Changing a minibinder against L-fucosyltransferase

The target is L-fucosyltransferase from Pleocyemata, possibly a single domain of it.

Target sequence: MKFLPPTIIPPTSWVKYSKQWHGLRLPVITCRPQGRLGNLMGEYATMYSLKRHYNVTVVMNKEFKKKIKHIFLNTSLPDIPASAGHSKFTDWTPVKNIGSRANYAPIELAAAGLLGAKNFVMTEYSFEIQMFNQFKEEVRKEFTFAPTYTTKANGFLSKIMENRSSELPDPVFVGFHIRRTDYKRFIKIVFGGRLPETAYYTRALSHYRTKFPDAAVFIVASDDLKYARSELDQYHDVFFSPGFSPGEDMALLASCNHSIITVGSYGFWSAYLAGGEVVYADVKTKIEYRFSRKMYEKSGLDNFIPLPID

Starting binder: MVQEDLEKLEERVLEFARRAAKKIIDALENGTEEEAERLKQETLKKFQELDDELNRKFKEYRKLGLL

Here is the predicted structure of the unmutated complex.
Amino acid sequence: MKFLPPTIIPPTSWVKYSKQWHGLRLPVITCRPQGRLGNLMGEYATMYSLKRHYNVTVVMNKEFKKKIKHIFLNTSLPDIPASAGHSKFTDWTPVKNIGSRANYAPIELAAAGLLGAKNFVMTEYSFEIQMFNQFKEEVRKEFTFAPTYTTKANGFLSKIMENRSSELPDPVFVGFHIRRTDYKRFIKIVFGGRLPETAYYTRALSHYRTKFPDAAVFIVASDDLKYARSELDQYHDVFFSPGFSPGEDMALLASCNHSIITVGSYGFWSAYLAGGEVVYADVKTKIEYRFSRKMYEKSGLDNFIPLPID
Amino acid sequence: MVQEDLEKLEERVLEFARRAAKKIIDALENGTEEEAERLKQETLKKFQELDDELNRKFKEYRKLGLL
Repeated sequence: MKFLPPTIIPPTSWVKYSKQWHGLRLPVITCRPQGRLGNLMGEYATMYSLKRHYNVTVVMNKEFKKKIKHIFLNTSLPDIPASAGHSKFTDWTPVKNIGSRANYAPIELAAAGLLGAKNFVMTEYSFEIQMFNQFKEEVRKEFTFAPTYTTKANGFLSKIMENRSSELPDPVFVGFHIRRTDYKRFIKIVFGGRLPETAYYTRALSHYRTKFPDAAVFIVASDDLKYARSELDQYHDVFFSPGFSPGEDMALLASCNHSIITVGSYGFWSAYLAGGEVVYADVKTKIEYRFSRKMYEKSGLDNFIPLPID
Repeated sequence: MVQEDLEKLEERVLEFARRAAKKIIDALENGTEEEAERLKQETLKKFQELDDELNRKFKEYRKLGLL
């Protein structure tokens, strides 16, 4: 039995309009771009899932597309028509999640046509894993890296394979993303939690070393490479990205077979695109964290494995 | 508790959304276009009120050191 997407409005209750806006059937939904690459990918995937689930008109604005088009050349959501001009969204109706996550009822009512034949703009980091995971293979195809990114990633991994002892098994690459800088304060202040540290890293490494004896090879990328090296450079099976661009490091991690992640959207997407097992930090928080164990389990992420941080 | 309070508010939002959907559908099927439009506007206004309530609770919790 498949896990159904979280919806409050059955299809028999959806409302369709013939009314148009610049040749597009109303309602029209877009998203104000917010955050960095991982946030933008979540916002895009959420928009994509609304189009797929509700068959509602969903459009990319030019500011949003400009932020991702150099990394992902073949995204399919159409642009706002040129006849509509440059939009600051002042005449669009804002819709957003209410709460920290998981409650996107206003967005779903808009997409179902129950809030009228209007232009709606999502405004608050709309990142709904529960919605887009039902379309995970399509979402992965939407996020096909431009060839220069995958060529660089494969070149990095090939060098490791070329230098590997012939007495060892073929490597199983495990992407290992460490988010530190802004999350050091953000997780504590906003959500009342603690960053994963050495104890988690040790458990995560042990998980894959046990599963793939002598074969596990860890590829580390981090927003704080100095910290990551201080924790992990002692291990012969650990290799580090030298700090490529955000798109290049994500392509590298996504080219691995499996993943270890810590916190935040960037690590999530790196692992989601890789498509293997995902070990993640079970961070306990006072306020529901978007990448919490509860959220991942609700989203049907069967390949995500929580490990304790203490 | 902070998490329990937030969960109760989110449940209220979901319940309101279901009721609003039923009323709007009923107005479209058995009422007038003017009634349906009024209900859509009221629904949007209520969502804004619920969001404002959440934001006030969040600010209050931070001032009290509960986060």

Every structure and every effect on binding described here is a computed estimate, not a measurement.

1. Binder Gln3, in the first helix, changes to Lys, and Phe47, in the second, to Leu. Gln3 hydrogen-bonds to the backbone of target Glu288, while Phe47 rests against target Ile98, Pro106 and Leu109. Predicted affinity falls, so the starting binder remains the working design. Lys3 forms a salt bridge with Glu288, but Leu47 no longer reaches Leu109, and the lost packing may outweigh the new charge pair.

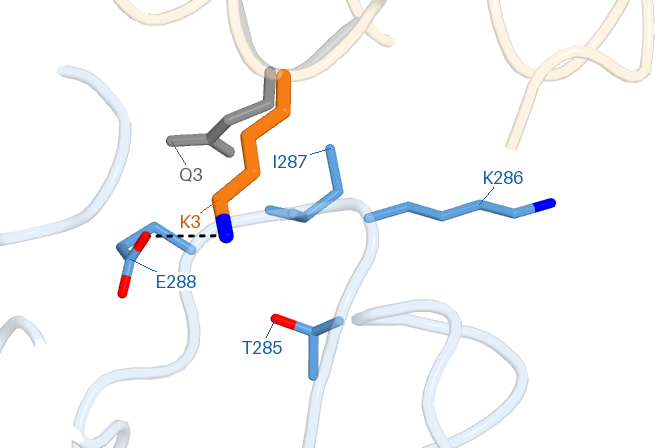
Gln3 to Lys near target Lys286 and Glu288, with the old side chain gray, the new one orange and target residues blue. Here and below, any dashes link polar atoms that lie close in one sampled model; only those that persist from model to model count as bonds in the text.

2. The second helix takes Phe58 to Tyr and Arg62 to Ile. Phe58 lies against target Ile287, and Arg62 grazes target Val190. The pair is predicted to be harmless but brings no gain and is dropped. Ile62 makes no lasting contact, while Tyr58 still meets Ile287, suggesting that either ring serves.

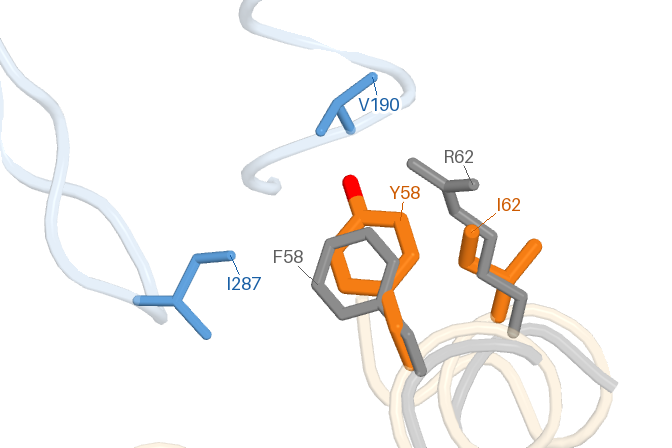
Phe58 to Tyr and Arg62 to Ile, with target Val190 and Ile287.

3. This step combines Asp5 to Glu, Glu10 to Asp, Glu15 to Ser and Leu64 to Lys. Only Glu10 engages the target, at loop residues Gly99, Ser100 and Asn103. The variant scores about level with the working design and is set aside. Asp10 still hydrogen-bonds to Ser100 and Asn103, so the shorter acid seems sufficient.

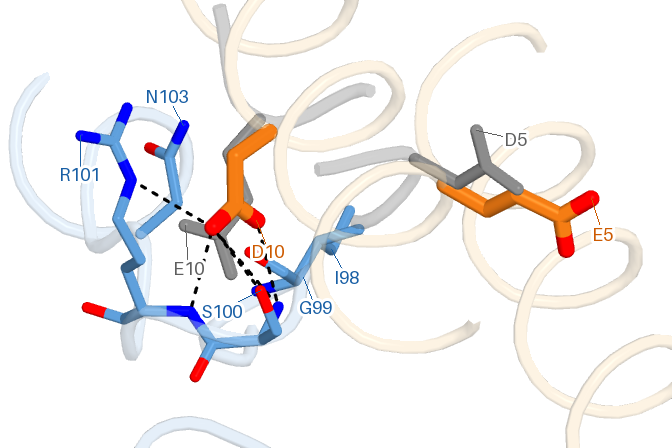
Glu10 to Asp and Asp5 to Glu, with target Gly99, Ser100 and Asn103.

4. In the first helix, Glu7 changes to Trp and Ala21 to Val. Glu7 forms a salt bridge with target Lys294, and Ala21 just reaches target Ile9 and Leu114. The modelled interface improves, and both changes are kept. Trp7 meets target Met1, while Val21 settles against target Leu109 and Leu114. Valine plausibly fills hydrophobic space that alanine leaves open, although neither change is tested alone.

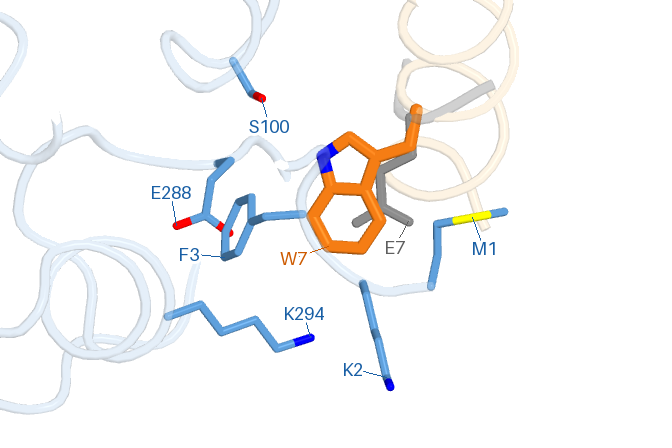
Glu7 to Trp, with target Met1, Glu288 and Lys294.

5. Next come Phe47 to Tyr and Arg62 to Asn. Phe47 sits among target Ile98, Ala105, Pro106 and Leu109, and Arg62 brushes target Ile189 and Val190. The variant scores far below the working design and is discarded. Its placement is too uncertain to reveal contacts, but a hydroxyl may be costly in that nonpolar patch.

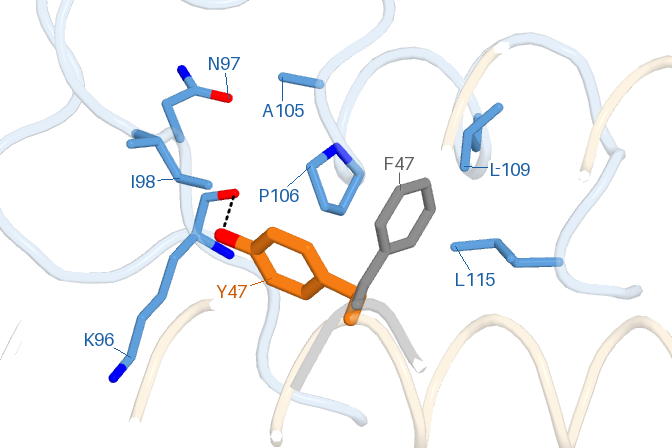
Phe47 to Tyr, with target Ile98, Ala105, Pro106 and Leu109.

6. The changes are Glu10 to Asp, Lys40 to Ile, Leu50 to Phe and Arg62 to His. Glu10 hydrogen-bonds to target Ser100 and Asn103. In the second helix, Lys40 bonds to target Tyr17 and touches target Leu114 and Leu115, while Leu50 and Arg62 make little or no contact. Predicted affinity rises, and all four carry forward. Asp10 preserves the hydrogen bonds, Ile40 lies against Leu115, and Phe50 and His62 graze target Ile98 and Ile189, respectively. Binder Glu37 also gains a salt bridge to target Lys118. Added nonpolar surface may help, but the credit cannot be divided.

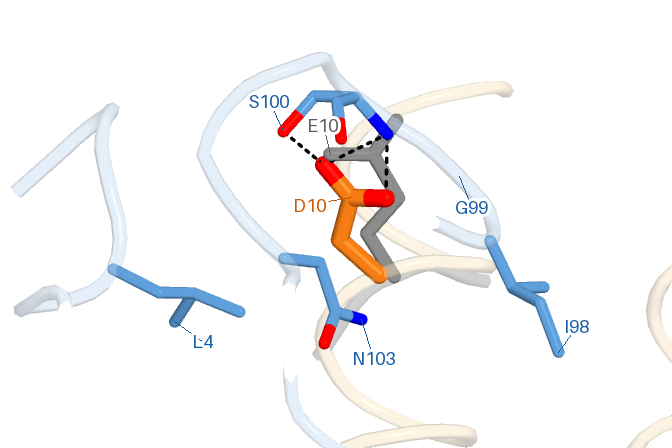
Glu10 to Asp, with target Gly99, Ser100 and Asn103.

7. Binder Leu14, lightly touching target Ile8 and Asn103, changes to Phe, and Glu33, paired with target Lys19, changes to Lys. This is predicted to destabilize the complex severely, and neither change stays. Phe14 meets target Ala102, the salt bridge disappears, and binder Asp10 loses its backbone hydrogen bond to Asn103. Either the bulky ring or the charge reversal could be responsible.

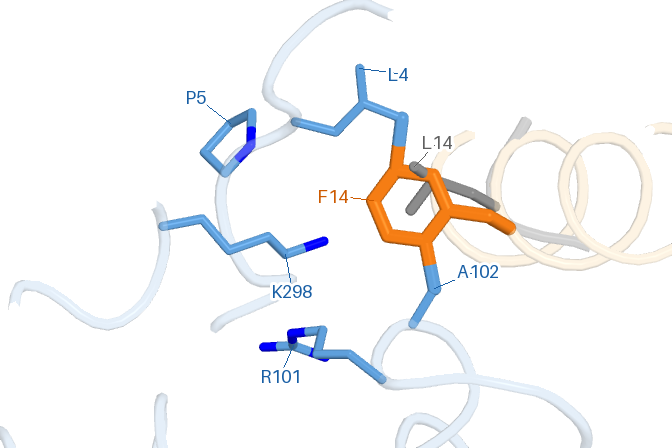
Leu14 to Phe near target Arg101 and Ala102, with the old binder laid onto the new pose.

8. This step makes Gln41 to Trp, Asp51 to Glu, Phe58 to Glu and, in the binder's tail, Leu66 to Tyr. Asp51 pairs with target Lys96 and Phe58 covers target Ile287, while Gln41 and Leu66 skim target Lys118 and Lys286. The modelled interface deteriorates, and the working design stands. Trp41 makes no steady contact and Tyr66 little. Glu51 keeps its salt bridge but approaches the like charge of target Glu124, and Glu58 leaves Ile287. Both are plausible costs.

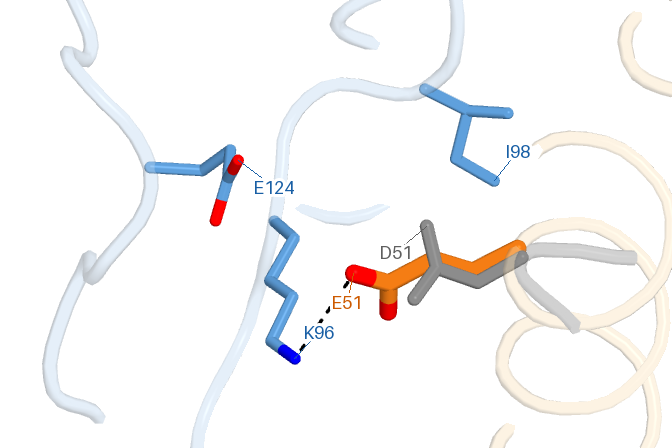
Asp51 to Glu, with target Lys96, Ile98 and Glu124.

9. Phe47 to Glu accompanies Asp51 to Leu, Phe58 to Ile and Leu66 to Glu. The old residues meet the target at the Ile98 patch, Lys96, Ile287 and, faintly, Lys286. The set is predicted to be very harmful and is rejected. No reliable arrangement emerges, though placing a charge in the hydrophobic patch is a likely penalty.

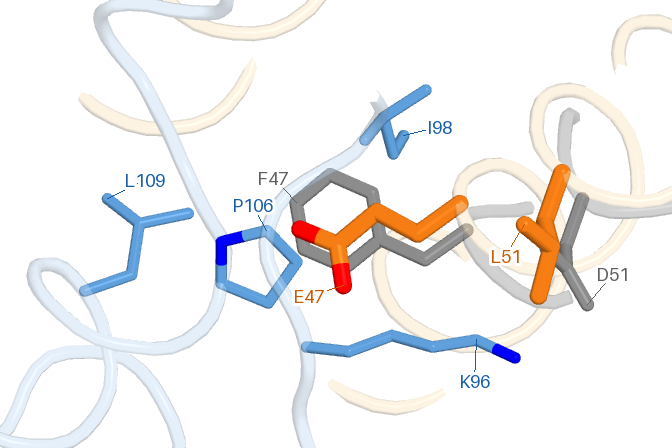
Phe47 to Glu and Asp51 to Leu, with target Lys96, Ile98, Pro106 and Leu109.

10. Leu14 changes to Asn, Leu54 to Val, Lys63 to Arg and Leu64 to Lys. Leu14 grazes target Ile8 and Asn103, Leu54 grazes target Gly99, and the others have no steady partner. The combination is predicted to stabilize the complex and becomes the working design. Asn14 hydrogen-bonds to Asn103, although binder Asp10 loses its backbone bond there, and Val54 fits against Gly99. An amide and a compact side chain may suit this target loop better than two loosely placed leucines.

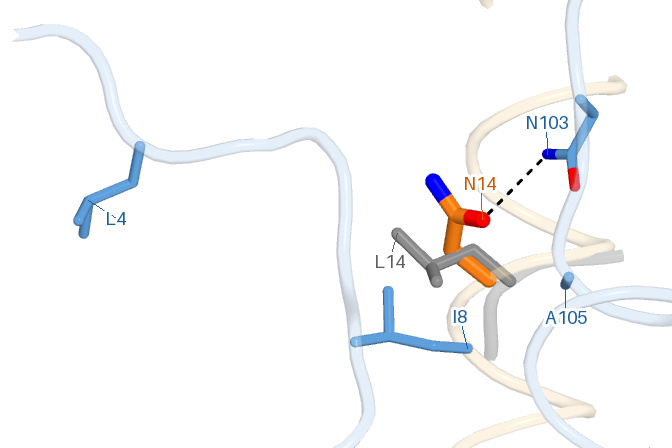
Leu14 to Asn, with target Ile8 and Asn103.

11. The next changes are Asp10 to Gln, Ile40 to Trp, Gln41 to Asn and Phe58 to Gln. Their target partners are, in order, Asn103, Leu115, Lys118 (marginally) and Ile287. Predicted affinity falls, and none is retained. Gln10 and Trp40 add hydrogen bonds to the target backbone, but Gln58 hardly reaches Ile287 and binder Glu37 loses its bridge to Lys118. The new bonds apparently do not repay those losses.

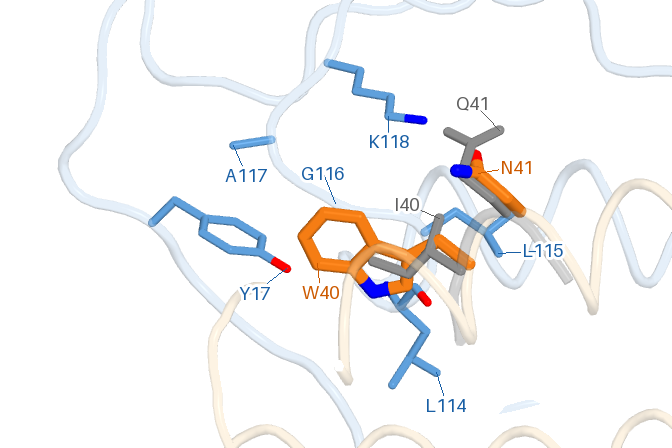
Ile40 to Trp and Gln41 to Asn, with target Leu114, Leu115 and Lys118.

12. Binder Leu28, resting on target Val15 from the first helix, changes to Val, and Asp51, paired with target Lys96, changes to Glu. Predicted affinity holds about steady, and the working design is unchanged. Val28 makes only glancing contact, and Glu51 touches Lys96 without a salt bridge, so neither original interaction appears essential.

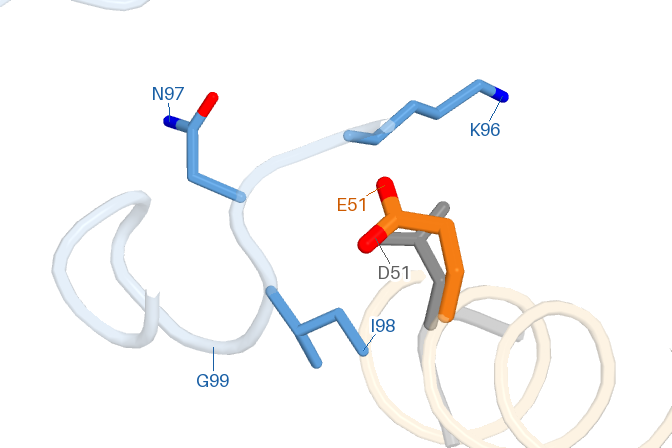
Asp51 to Glu, with target Lys96 through Gly99.

13. This step joins Trp7 to Gly, Phe47 to Tyr, Val54 to Gln and Phe58 to His. Trp7 now only brushes target Lys294, while the others contact the target's Ile98 patch, Gly99 and Ile287. The modelled interface deteriorates sharply, and the set is dropped. Tyr47 hydrogen-bonds to the backbone of target Tyr104 but loses target Ala105, and positions 54 and 58 loosen. Tyrosine is again suspect, though glycine may also weaken the first helix.

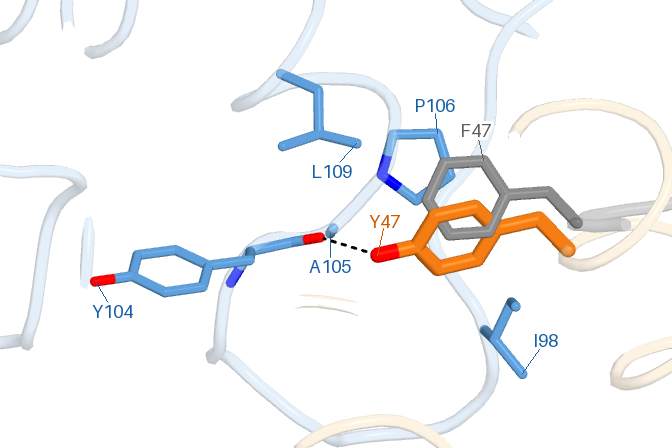
Phe47 to Tyr, with target Ile98, Tyr104, Ala105 and Pro106.

14. Leu6 changes to Phe, Leu28 to Val, Glu37 to Tyr and Leu67 to Thr. On the target, Leu6 touches Ile287, Leu28 touches Val15, Glu37 pairs with Lys118, and Leu67 lies against Lys286 and Ile287. The result scores far below the working design and is discarded. Phe6 keeps its contact, Val28 and Tyr37 lose theirs, and Thr67 trades packing for a backbone hydrogen bond to Lys286. Since step 12 tolerates Val28, the cost probably involves the other changes.

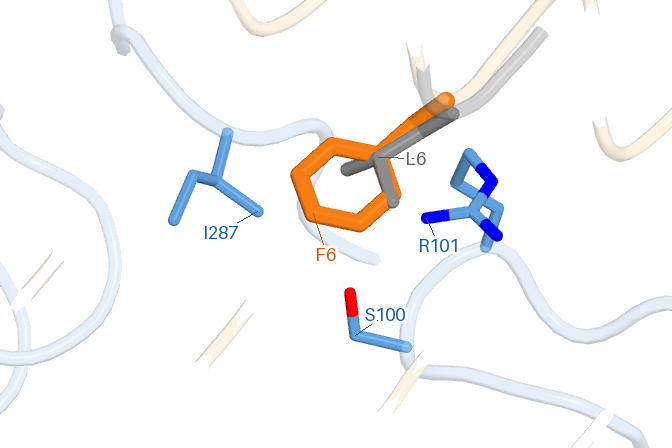
Leu6 to Phe, with target Ser100, Arg101 and Ile287.

15. Trp7 to Glu comes with Gln41 to His, Thr43 to Ile and Asp51 to Asn. Trp7 and Gln41 skim target Lys294 and Lys118, Thr43 touches target Leu115, and Asp51 pairs with target Lys96. The set is predicted to be harmless, without benefit, and is not adopted. All four new residues make faint contact at most. Trp7 thus seems dispensable here, hinting that Val21 matters more in step 4.

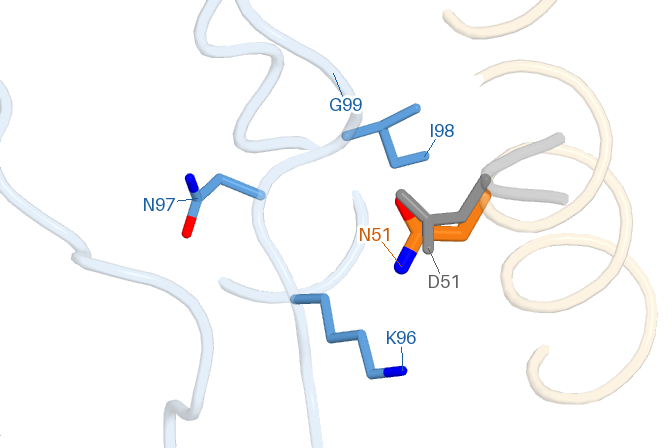
Asp51 to Asn, with target Lys96 through Gly99.

The best design carries the changes from steps 4, 6 and 10. It scores far above the start, and its interface is predicted with confidence.

Final binder: MVQEDLWKLDERVNEFARRAVKKIIDALENGTEEEAERLIQETLKKFQEFDDEVNRKFKEYHRKGLL

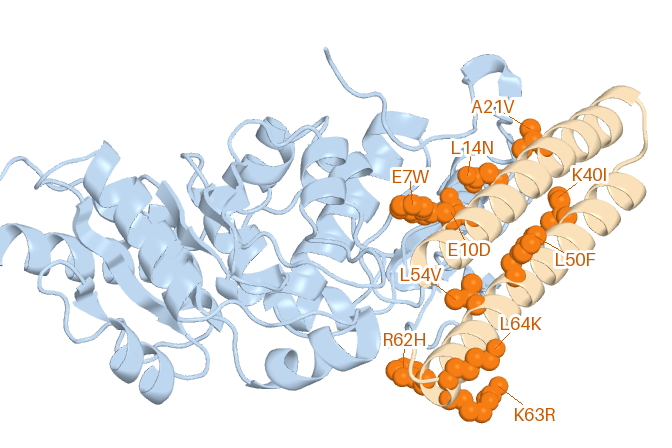
The final complex, with the target pale blue, the binder pale orange and side chains that differ from the start as orange spheres.

The predictions favor a largely hydrophobic binder face. Phe47 covers target Ile98, Ala105, Pro106 and Leu109, with binder Val13 and Phe50 also against Ile98. Aliphatic residues at binder positions 21, 24, 25 and 40 meet target Leu114 and Leu115, while binder Val2, Leu6, Leu67 and Phe or Tyr at 58 gather around target Ile287. Short polar side chains at binder positions 10 and 14 suit target Asn103, a compact Val54 suits target Gly99, and an acid at 37 complements target Lys118. Binder positions 7, 28 and 51 appear more tolerant.

The predictions disfavor replacing binder Phe47, even with Tyr, putting Glu, Gln or His at 58, combining bulk at 14 with a positive charge at 33, and giving up the contacts of Glu37 and Leu67. Because every step combines changes, each of these preferences remains an inference.